Mutating a minibinder against proteasome assembly chaperone 3

The target was proteasome assembly chaperone 3 from the Chlorella clade, possibly a single domain of it.

Target sequence: MAATSVSGVPLRSEAFEAEVGGAVARCLLTAYADRLLVIVSQLGTLGSIISAERERVLGGGETYRVDTLLGPREQPLPELCARQLAERLAAAGSYKPLLLCLALRRDALTRAGVAQVVAAVTQHAAAVLGASSAPPAAQPQAPPPM

Starting binder: DEDEEDLEREAKKLARFFRKFARSPEALRHIVRAFRYIMESEAEDDDDEEERRQRKLYELLIEELSKPQ

Predicted structure:
């Protein structure tokens, strides 16, 4: 991995299972150089594909543009899931655009199910994002990139 | 089948998207492996028609992404 220095930076990825709505969801969280991929599936499919990107606003707040790329558009709960994930991953240090593939059972696609997805993915975020807040090593200071 | 032609067109569109998303052949292989893991490990067999259609779409997507560039 450290032997190659190309724009395709080595991937950090974690596969895990979570309980959502009383059933197992298979999950994958992968950090690419400039994007995040999250897959949460109970159905053996990728479900809806939803993007969430941080957006500059003139008012100075943080907003997210959430688009459904595949699946029924303007579904409140899947889009809420993508936005909440993007917000929680940003709090964990990643502002990369998020791609969410979400395939929950109908009885798990609820506000509680969304909360379980967000909590489970956030719980595993550190393993994939790395310790992005590295403590300063006692050493000569590198010139800051400007 | 007219539905199958629509799925093939959509799968190719998604494959183009995921190739750009991956940015490298190594990352793309990782994505394909991840998709296979998700789809081969089916935990629920809900035979509703939309879910069957989605499974077919994603099978076609994996085929498209597995082709050499």
């Amino acid at each position: 991995m450290a032997a190659t220095s190309v724009s395709g930076v080595p991937l950090r990825s974690e596969a895990f299972e979570a309980e959502v709505g009383g059933a197992v969801a298979r999950c994958l969280l992968t950090a690419y150089a400039d994007r995040l991929l999250v897959i949460v599936s109970q159905l053996g499919t990728l479900g809806s594909i939803i993007s969430a990107e941080r957006e500059r606003v003139l008012g100075g707040g943080e907003t997210y543009r959430v688009d459904t790329l595949l699946g029924p558009r303007e579904q409140p709960l899947p889009e809420l899931c993508a936005r909440q994930l993007a917000e929680r991953l940003a709090a964990a240090g990643s502002y990369k655009p998020l791609l969410l593939c979400l395939a929950l059972r109908r009885d798990a696609l609820t506000r509680a199910g969304v909360a379980q997805v967000v909590a489970a993915v956030t719980q595993h975020a550190a393993a994939v994002l790395g310790a992005s807040s590295a403590p300063p090593a006692a050493q000569p200071q590198a010139p800051p990139p400007m | 089948d007219e539905d199958e032609e629509d799925l093939e067109r959509e799968a190719k569109k998604l494959a183009r998207f995921f190739r750009k998303f991956a940015r490298s052949p190594e990352a793309l292989r990782h994505i394909v492996r991840a998709f296979r893991y998700i789809m081969e490990s089916e935990a629920e067999d809900d035979d509703d028609e939309e879910e069957r259609r989605q499974r077919k779409l994603y099978e076609l997507l994996i085929e498209e992404l597995s082709k050499p560039q």

All structures and binding effects described here were inferred by computation, not observed in experiments.

The first step applied E10D, H30N and Q54Y to the starting binder, the initial parent. Glu10 had rested on target Leu70, His30 on target Leu11 and Thr30, and Gln54 on target Gly47. Predicted engagement of the target was essentially unchanged, and the parent stayed. Asp10 lost steady contact and Asn30 kept only Leu11, while Tyr54 reached Leu70, so losses and gains may have cancelled.

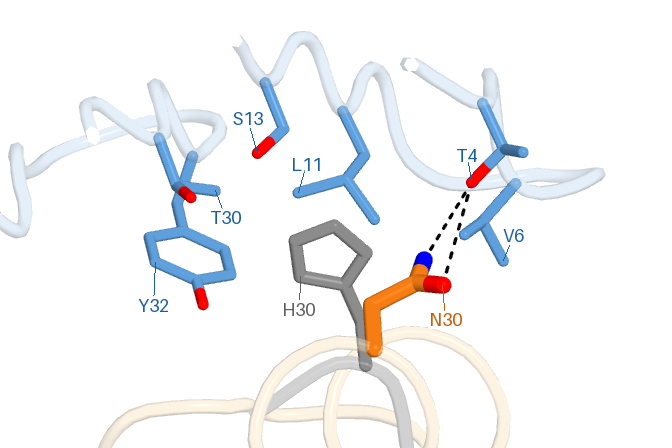
H30N near target Leu11 and Thr30, with the old side chain in gray, the new one in orange and target residues in blue. Dashes in these pictures mark polar contacts in a single prediction; some don't hold up in repeat predictions, and the text doesn't count them.

Next came F21I and Y37W. Phe21, in the binder's first helix, had lain against target Tyr32, Arg35, Leu37 and Leu99, and Tyr37, in its second, against target Arg26. The mutations boosted predicted affinity, and both were carried forward. Ile21 retained Tyr32 and Arg35. Trp37 covered target Ala15 as well as Arg26, and its backbone hydrogen-bonded to Arg26. The broader ring plausibly buried more of these strand residues, although the credit could not be divided.

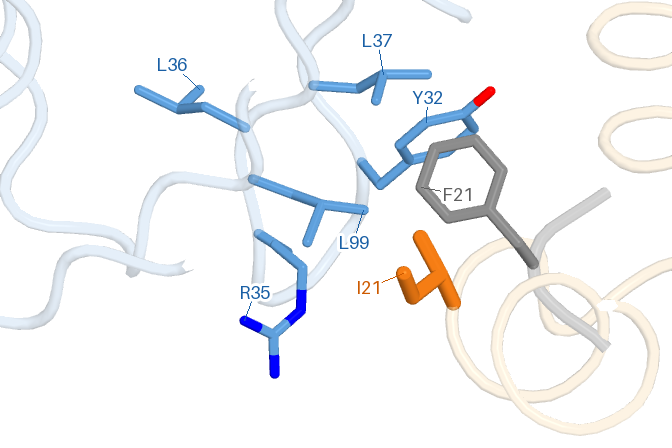
F21I among target Tyr32, Arg35, Leu37 and Leu99.

I21N and R55L followed. Ile21 had sat against target Tyr32 and Arg35, while Arg55, in the third helix, had touched target Thr45 and hydrogen-bonded to the backbone of target Gly44. Introduced together, they severely compromised modelled affinity and were dropped. Asn21 gained a hydrogen bond to Arg35 but left Tyr32, and Leu55 kept Thr45 without the backbone bond. The new polar contact probably could not repay those losses.

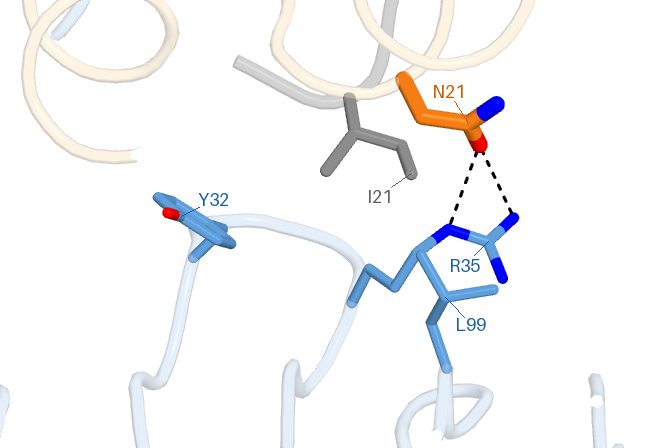
I21N beside target Tyr32, Arg35 and Leu99.

F17Q and F18L replaced two first-helix rings. Both had pressed on target Leu99, and Phe17 also on target Leu69. This binder was expected to bind less avidly than the parent, which was kept. Leu18 still reached Leu99, but Gln17 only grazed Leu69. A polar amide is a poor partner for leucines, making position 17 the likelier source of the loss.

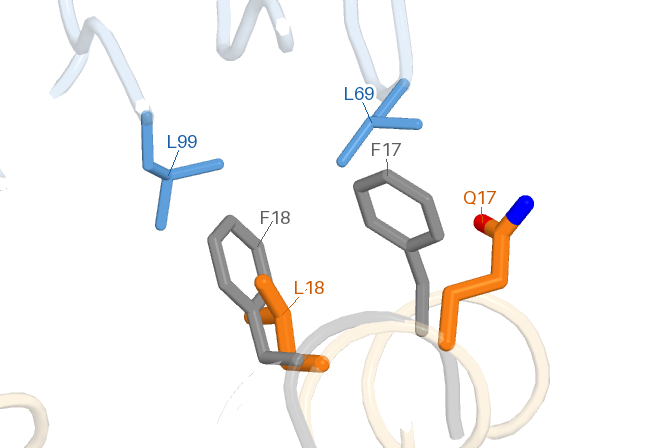
F18L and F17Q near target Leu69 and Leu99, with the old binder laid onto the new pose.

The next step combined I21Y, I31V and M39S. Ile21 had contacted target Tyr32 and Arg35, Ile31 had met target Leu37, and Met39 had brushed target Gly44. Here predicted binding fell, and the parent remained. Tyr21 added target Leu36 and Leu99, even hydrogen-bonding to the Leu36 backbone, while Ser39 still brushed Gly44. However, Val31 lost Leu37, and binder Arg23 came near the like-charged target Arg35. Either change might have outweighed the tyrosine's gains.

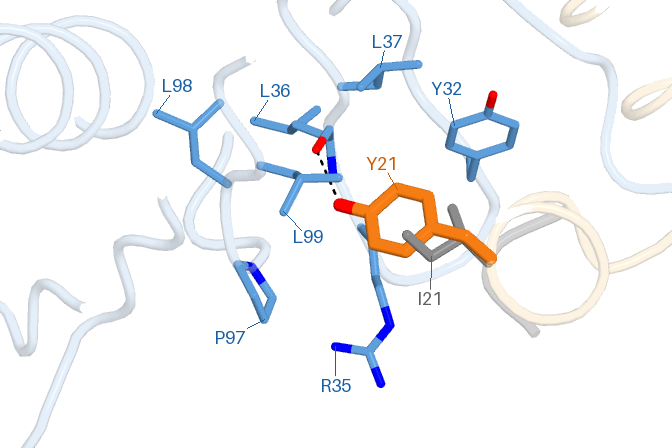
I21Y among target Tyr32, Arg35, Leu36 and Leu99.

F17Y, F18A and A27L were then tried. Phe17 had leaned on target Leu69 and Leu99, Phe18 on Leu99, and Ala27 faintly on target Tyr32. The calculation placed the variant far below the parent, and it was discarded. Tyr17 kept both leucines and Leu27 reached target Val6, Leu11 and Tyr32, but Ala18 had no lasting contact. Shrinking a ring to a methyl group may have left a hydrophobic gap that packing elsewhere could not offset.

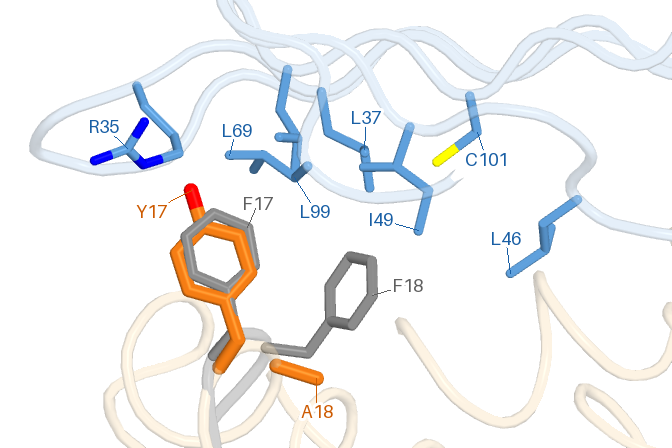
F17Y and F18A near target Leu46, Ile49, Leu69 and Leu99.

Another step brought D1S, I31L and S41M. Asp1 had been clear of the target, Ile31 had touched target Leu37, and Ser41, in the loop after the second helix, had skimmed target Arg26 and Gly44. Predicted engagement intensified greatly, and this variant became the parent. Ser1 remained free and Leu31 made only light contacts, whereas Met41 settled against target Val24, Arg26 and Gln42. Its long, flexible, nonpolar chain covered surface that serine could hardly reach, making it the likeliest contributor, though it was not tested alone.

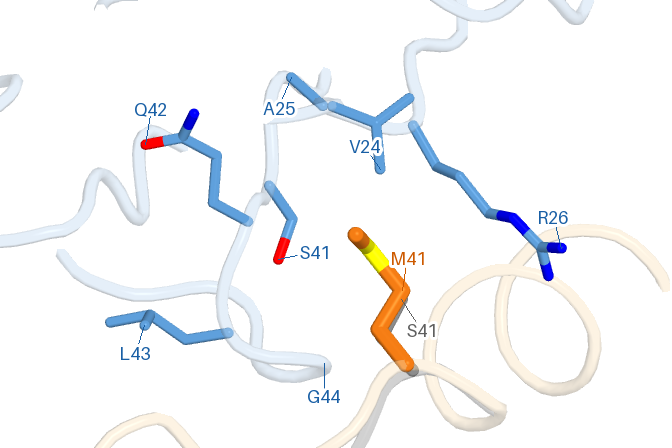
S41M beside target Val24, Arg26 and Gln42.

A34E and W37E put two acids on the second helix. Ala34 had rested on target Leu28, and Trp37 had spanned target Ala15, Phe16, Glu17 and Arg26. The mutations sharply compromised computed affinity and were not kept. The binder shifted on the target. Glu34 held Leu28 and hydrogen-bonded to target Thr30, but Glu37 scarcely reached Arg26, and binder Glu40 lost its salt bridge to that arginine. An opposite charge was apparently no substitute for the tryptophan's broad face.

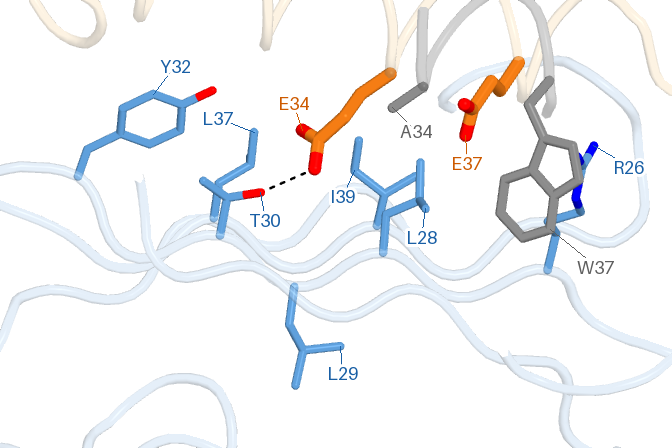
W37E and A34E near target Arg26, Leu28 and Thr30.

F18N was paired with E40D. In this parent, Phe18 lay on target Leu46 and Glu40 formed the salt bridge with target Arg26. Once they were introduced, predicted affinity was much reduced, so the parent stood. Asn18 made no steady contact, and the shorter Asp40 only grazed Arg26. Losing either the hydrophobic contact or the ion pair could explain the drop.

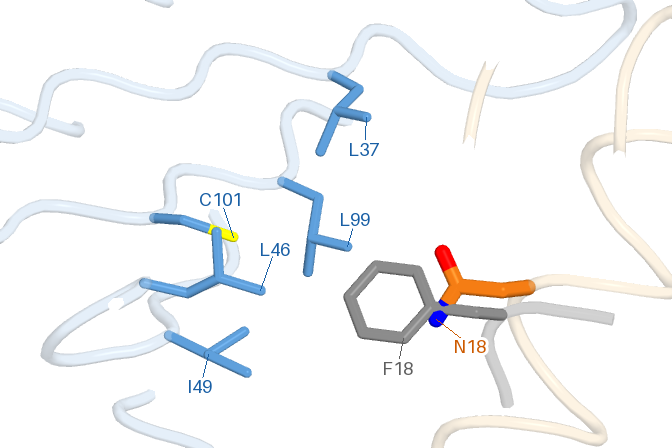
F18N near target Leu46, Ile49 and Leu99.

F18L returned with F35L. Both phenylalanines had contacted target Leu46, and Phe35 also target Ile39. The binder was predicted to bind about as avidly as the parent and did not replace it. Leu18 lightly touched target Leu99, Leu35 loosely kept its partners, and binder Leu14 gained target Ile49. This patch seemed to tolerate smaller side chains that were still substantially hydrophobic.

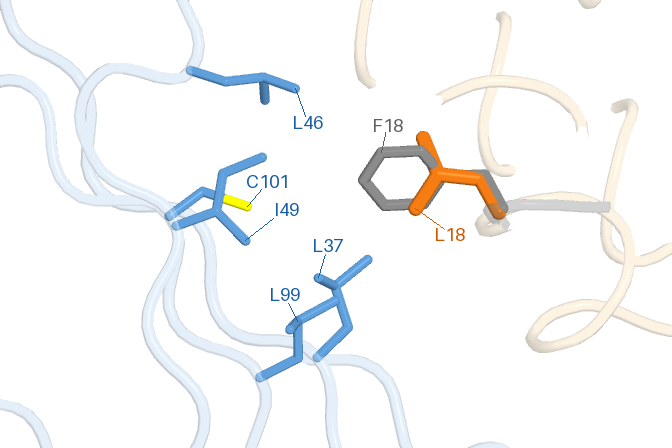
F18L near target Leu46, Ile49 and Leu99.

F18L was next combined with I38V. Phe18 had met target Leu46, and Ile38, on the second helix, had fitted against target Ile39 and Gly44. Here modelled binding dropped steeply, and the variant was set aside. Leu18 again brushed target Leu99, Val38 made only glancing contacts, and binder Met41 lost target Val24. Because F18L had been tolerated in the previous step, suspicion fell on valine, which is one carbon shorter and may have underfilled the site.

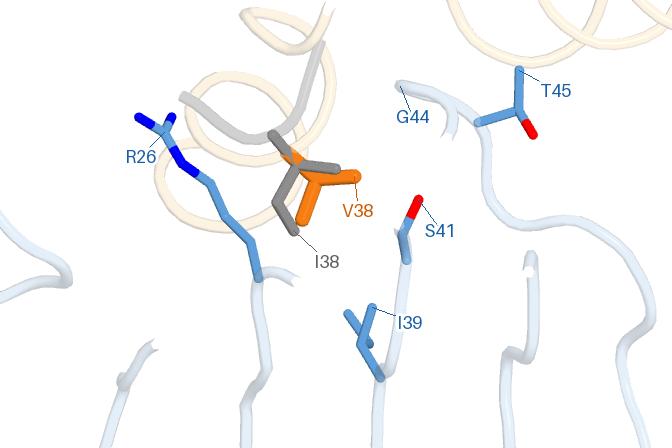
I38V among target Arg26, Ile39, Ser41, Gly44 and Thr45.

F35Y, I38L and E42Q came together. Phe35 had sat on target Ile39 and Leu46, Ile38 on target Ile39 and Gly44, and Glu42 lightly on target Gln42 and Leu43. The prediction ranked the variant below the parent, which was retained. The new residues at 35 and 42 kept the same neighbours, while Leu38 traded Gly44 for target Arg26. Altered branching at 38 or a hydroxyl in a greasy site might have mattered, but the contacts did not settle it.

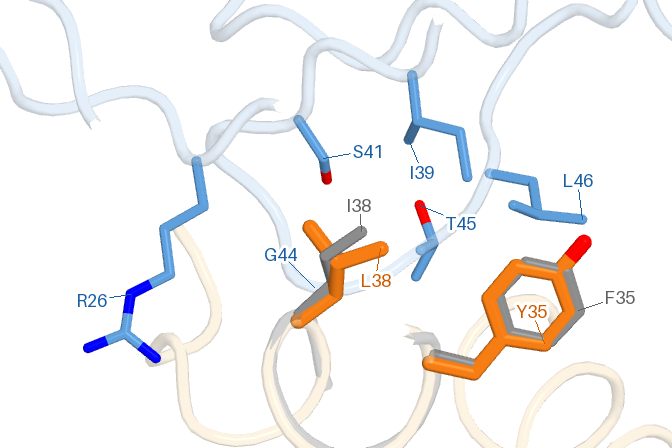
I38L and F35Y near target Arg26, Ile39, Gly44 and Leu46.

Then came I21W and D48G. Ile21 had contacted target Tyr32 and Arg35, and loop residue Asp48 had formed a salt bridge with target Arg106. Predicted engagement waned markedly, and neither mutation was adopted. Trp21 added target Leu37 and Leu99, but the binder moved, and its Phe18 and Ala34 left target Leu46 and Leu28, respectively. Gly48 made no steady contact. The bulky ring may have displaced the binder, or glycine may have loosened the loop.

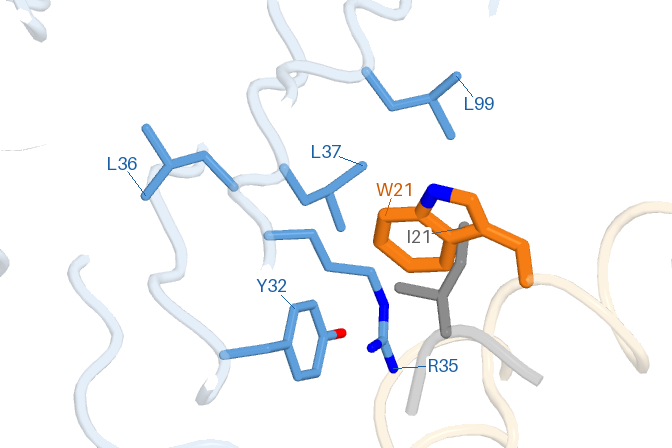
I21W among target Tyr32, Arg35, Leu37 and Leu99.

A34S, E51K and Y58I were tested next. Ala34 had touched target Leu28, Glu51 had skimmed target Leu43, and Tyr58, on the third helix, had covered target Gly44, Thr45 and Leu46. The mutations left computed affinity about the same, and the parent was unchanged. Ser34 and Lys51 made only faint contacts, while Ile58 held Thr45 and Leu46. An aromatic ring therefore appeared unnecessary at 58.

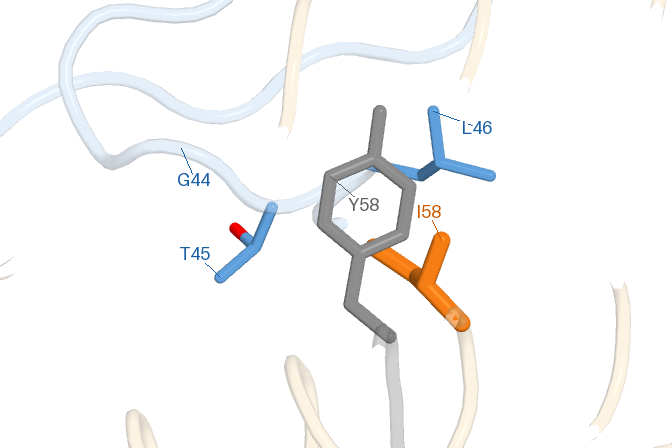
Y58I beside target Gly44, Thr45 and Leu46.

D48T and Y58L revisited two positions. Asp48 had paired with target Arg106, and Tyr58 had lain along target Gly44, Thr45 and Leu46. Introduced into the binder, they improved predicted affinity, giving a new parent. Thr48 only brushed Arg106, which now paired with binder Glu51, and Leu58 kept Thr45 and Leu46. Binder Glu10, Phe17 and Trp37 gained target Leu70, Leu69 and Cys27, respectively, although some other contacts lapsed. A subtle reseating may have helped, but neither mutation could be credited alone.

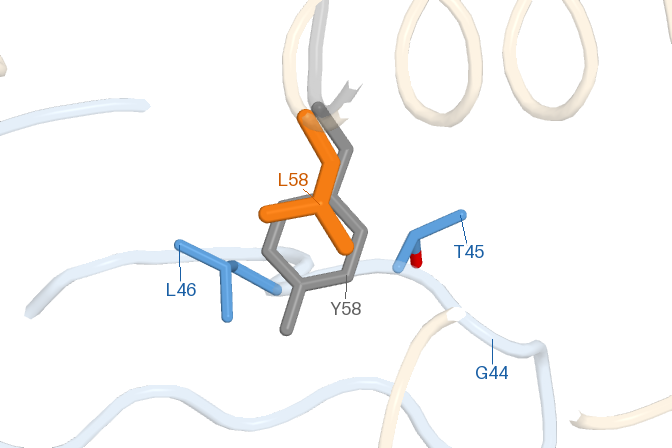
Y58L beside target Gly44, Thr45 and Leu46.

R23E, S24K and A34K altered the binder's charges. Arg23 had touched target Val6 and paired with target Asp34, Ser24 had hydrogen-bonded to the backbone of target Thr4, and Ala34 had met target Leu28. This binder was expected to bind about as avidly as the parent, which stayed. Glu23 faced Asp34 with like charge and Lys24 lost contact, while Lys34 reached target Ala15 as well as Leu28. Either the loop's polar contacts mattered little or the lysine's packing compensated.

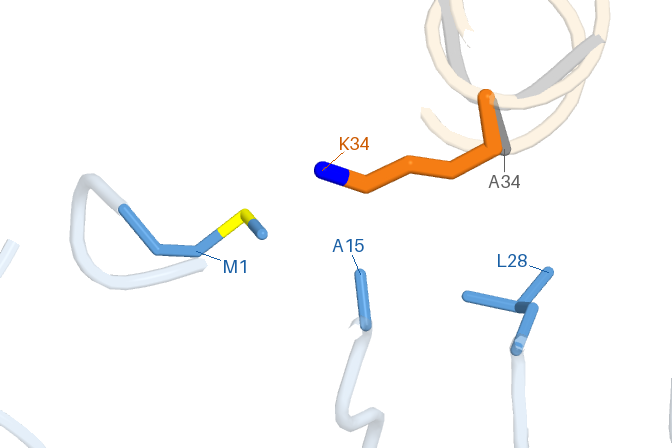
A34K near target Met1, Ala15 and Leu28.

A22H was combined with E51Y. Ala22 had grazed target Tyr32, and Glu51 had rested on target Leu43 while pairing with target Arg106. Here predicted binding fell sharply, and the mutations were rejected. His22 hydrogen-bonded to Tyr32, and Tyr51 to the Leu43 backbone. Yet the salt bridge vanished and binder Ile21 lost Tyr32. With Asp48 already gone, removing this second acidic partner of Arg106 may have been costly, as may crowding from the histidine.

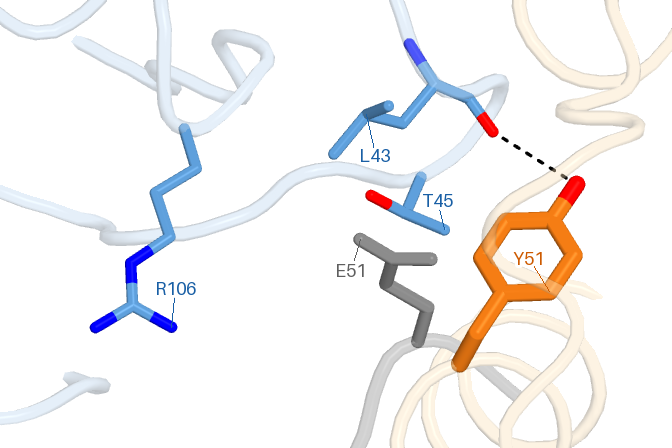
E51Y near target Leu43, Thr45 and Arg106.

The best design overall carried D1S, F21I, I31L, Y37W, S41M, D48T and Y58L. It was predicted to bind far better than the starting binder, with a confidently modelled interface.

Final binder: SEDEEDLEREAKKLARFFRKIARSPEALRHLVRAFRWIMEMEAEDDDTEEERRQRKLLELLIEELSKPQ

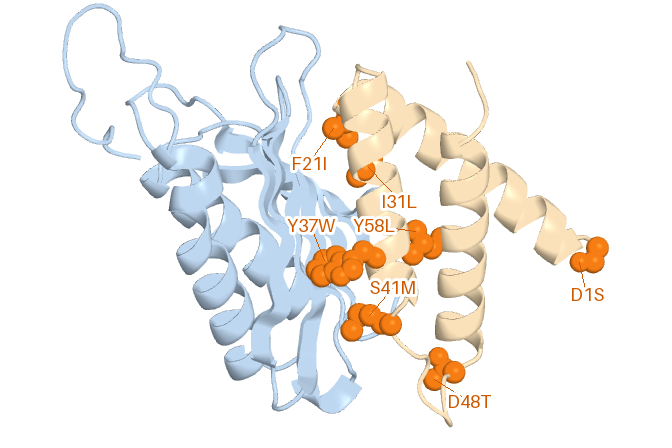
The final complex, with the target in pale blue, the binder in pale orange and side chains that differ from the start as orange spheres.

Since mutations always came in groups, preferences at single positions remained inferences. The predictions favored broad nonpolar coverage around target Arg26, with tryptophan at binder position 37, isoleucine at 38 and methionine at 41. They also favored phenylalanine at 17 against target Leu69 and Leu99, phenylalanine or leucine at 18 and 35 near target Leu99, Leu46 and Ile39, isoleucine at 21 against target Tyr32 and Arg35, and leucine at 58 on target Thr45 and Leu46. The favored design kept Glu40 and Glu51 opposite target Arg26 and Arg106, whereas positions 23, 24 and 34 looked more permissive.

The predictions argued against polar residues at 17, 18, 21 and 37, alanine at 18, valine or leucine at 38, and tyrosine or tryptophan at 21. In these models, a new hydrogen bond did not make up for disturbing well-fitted hydrophobic packing.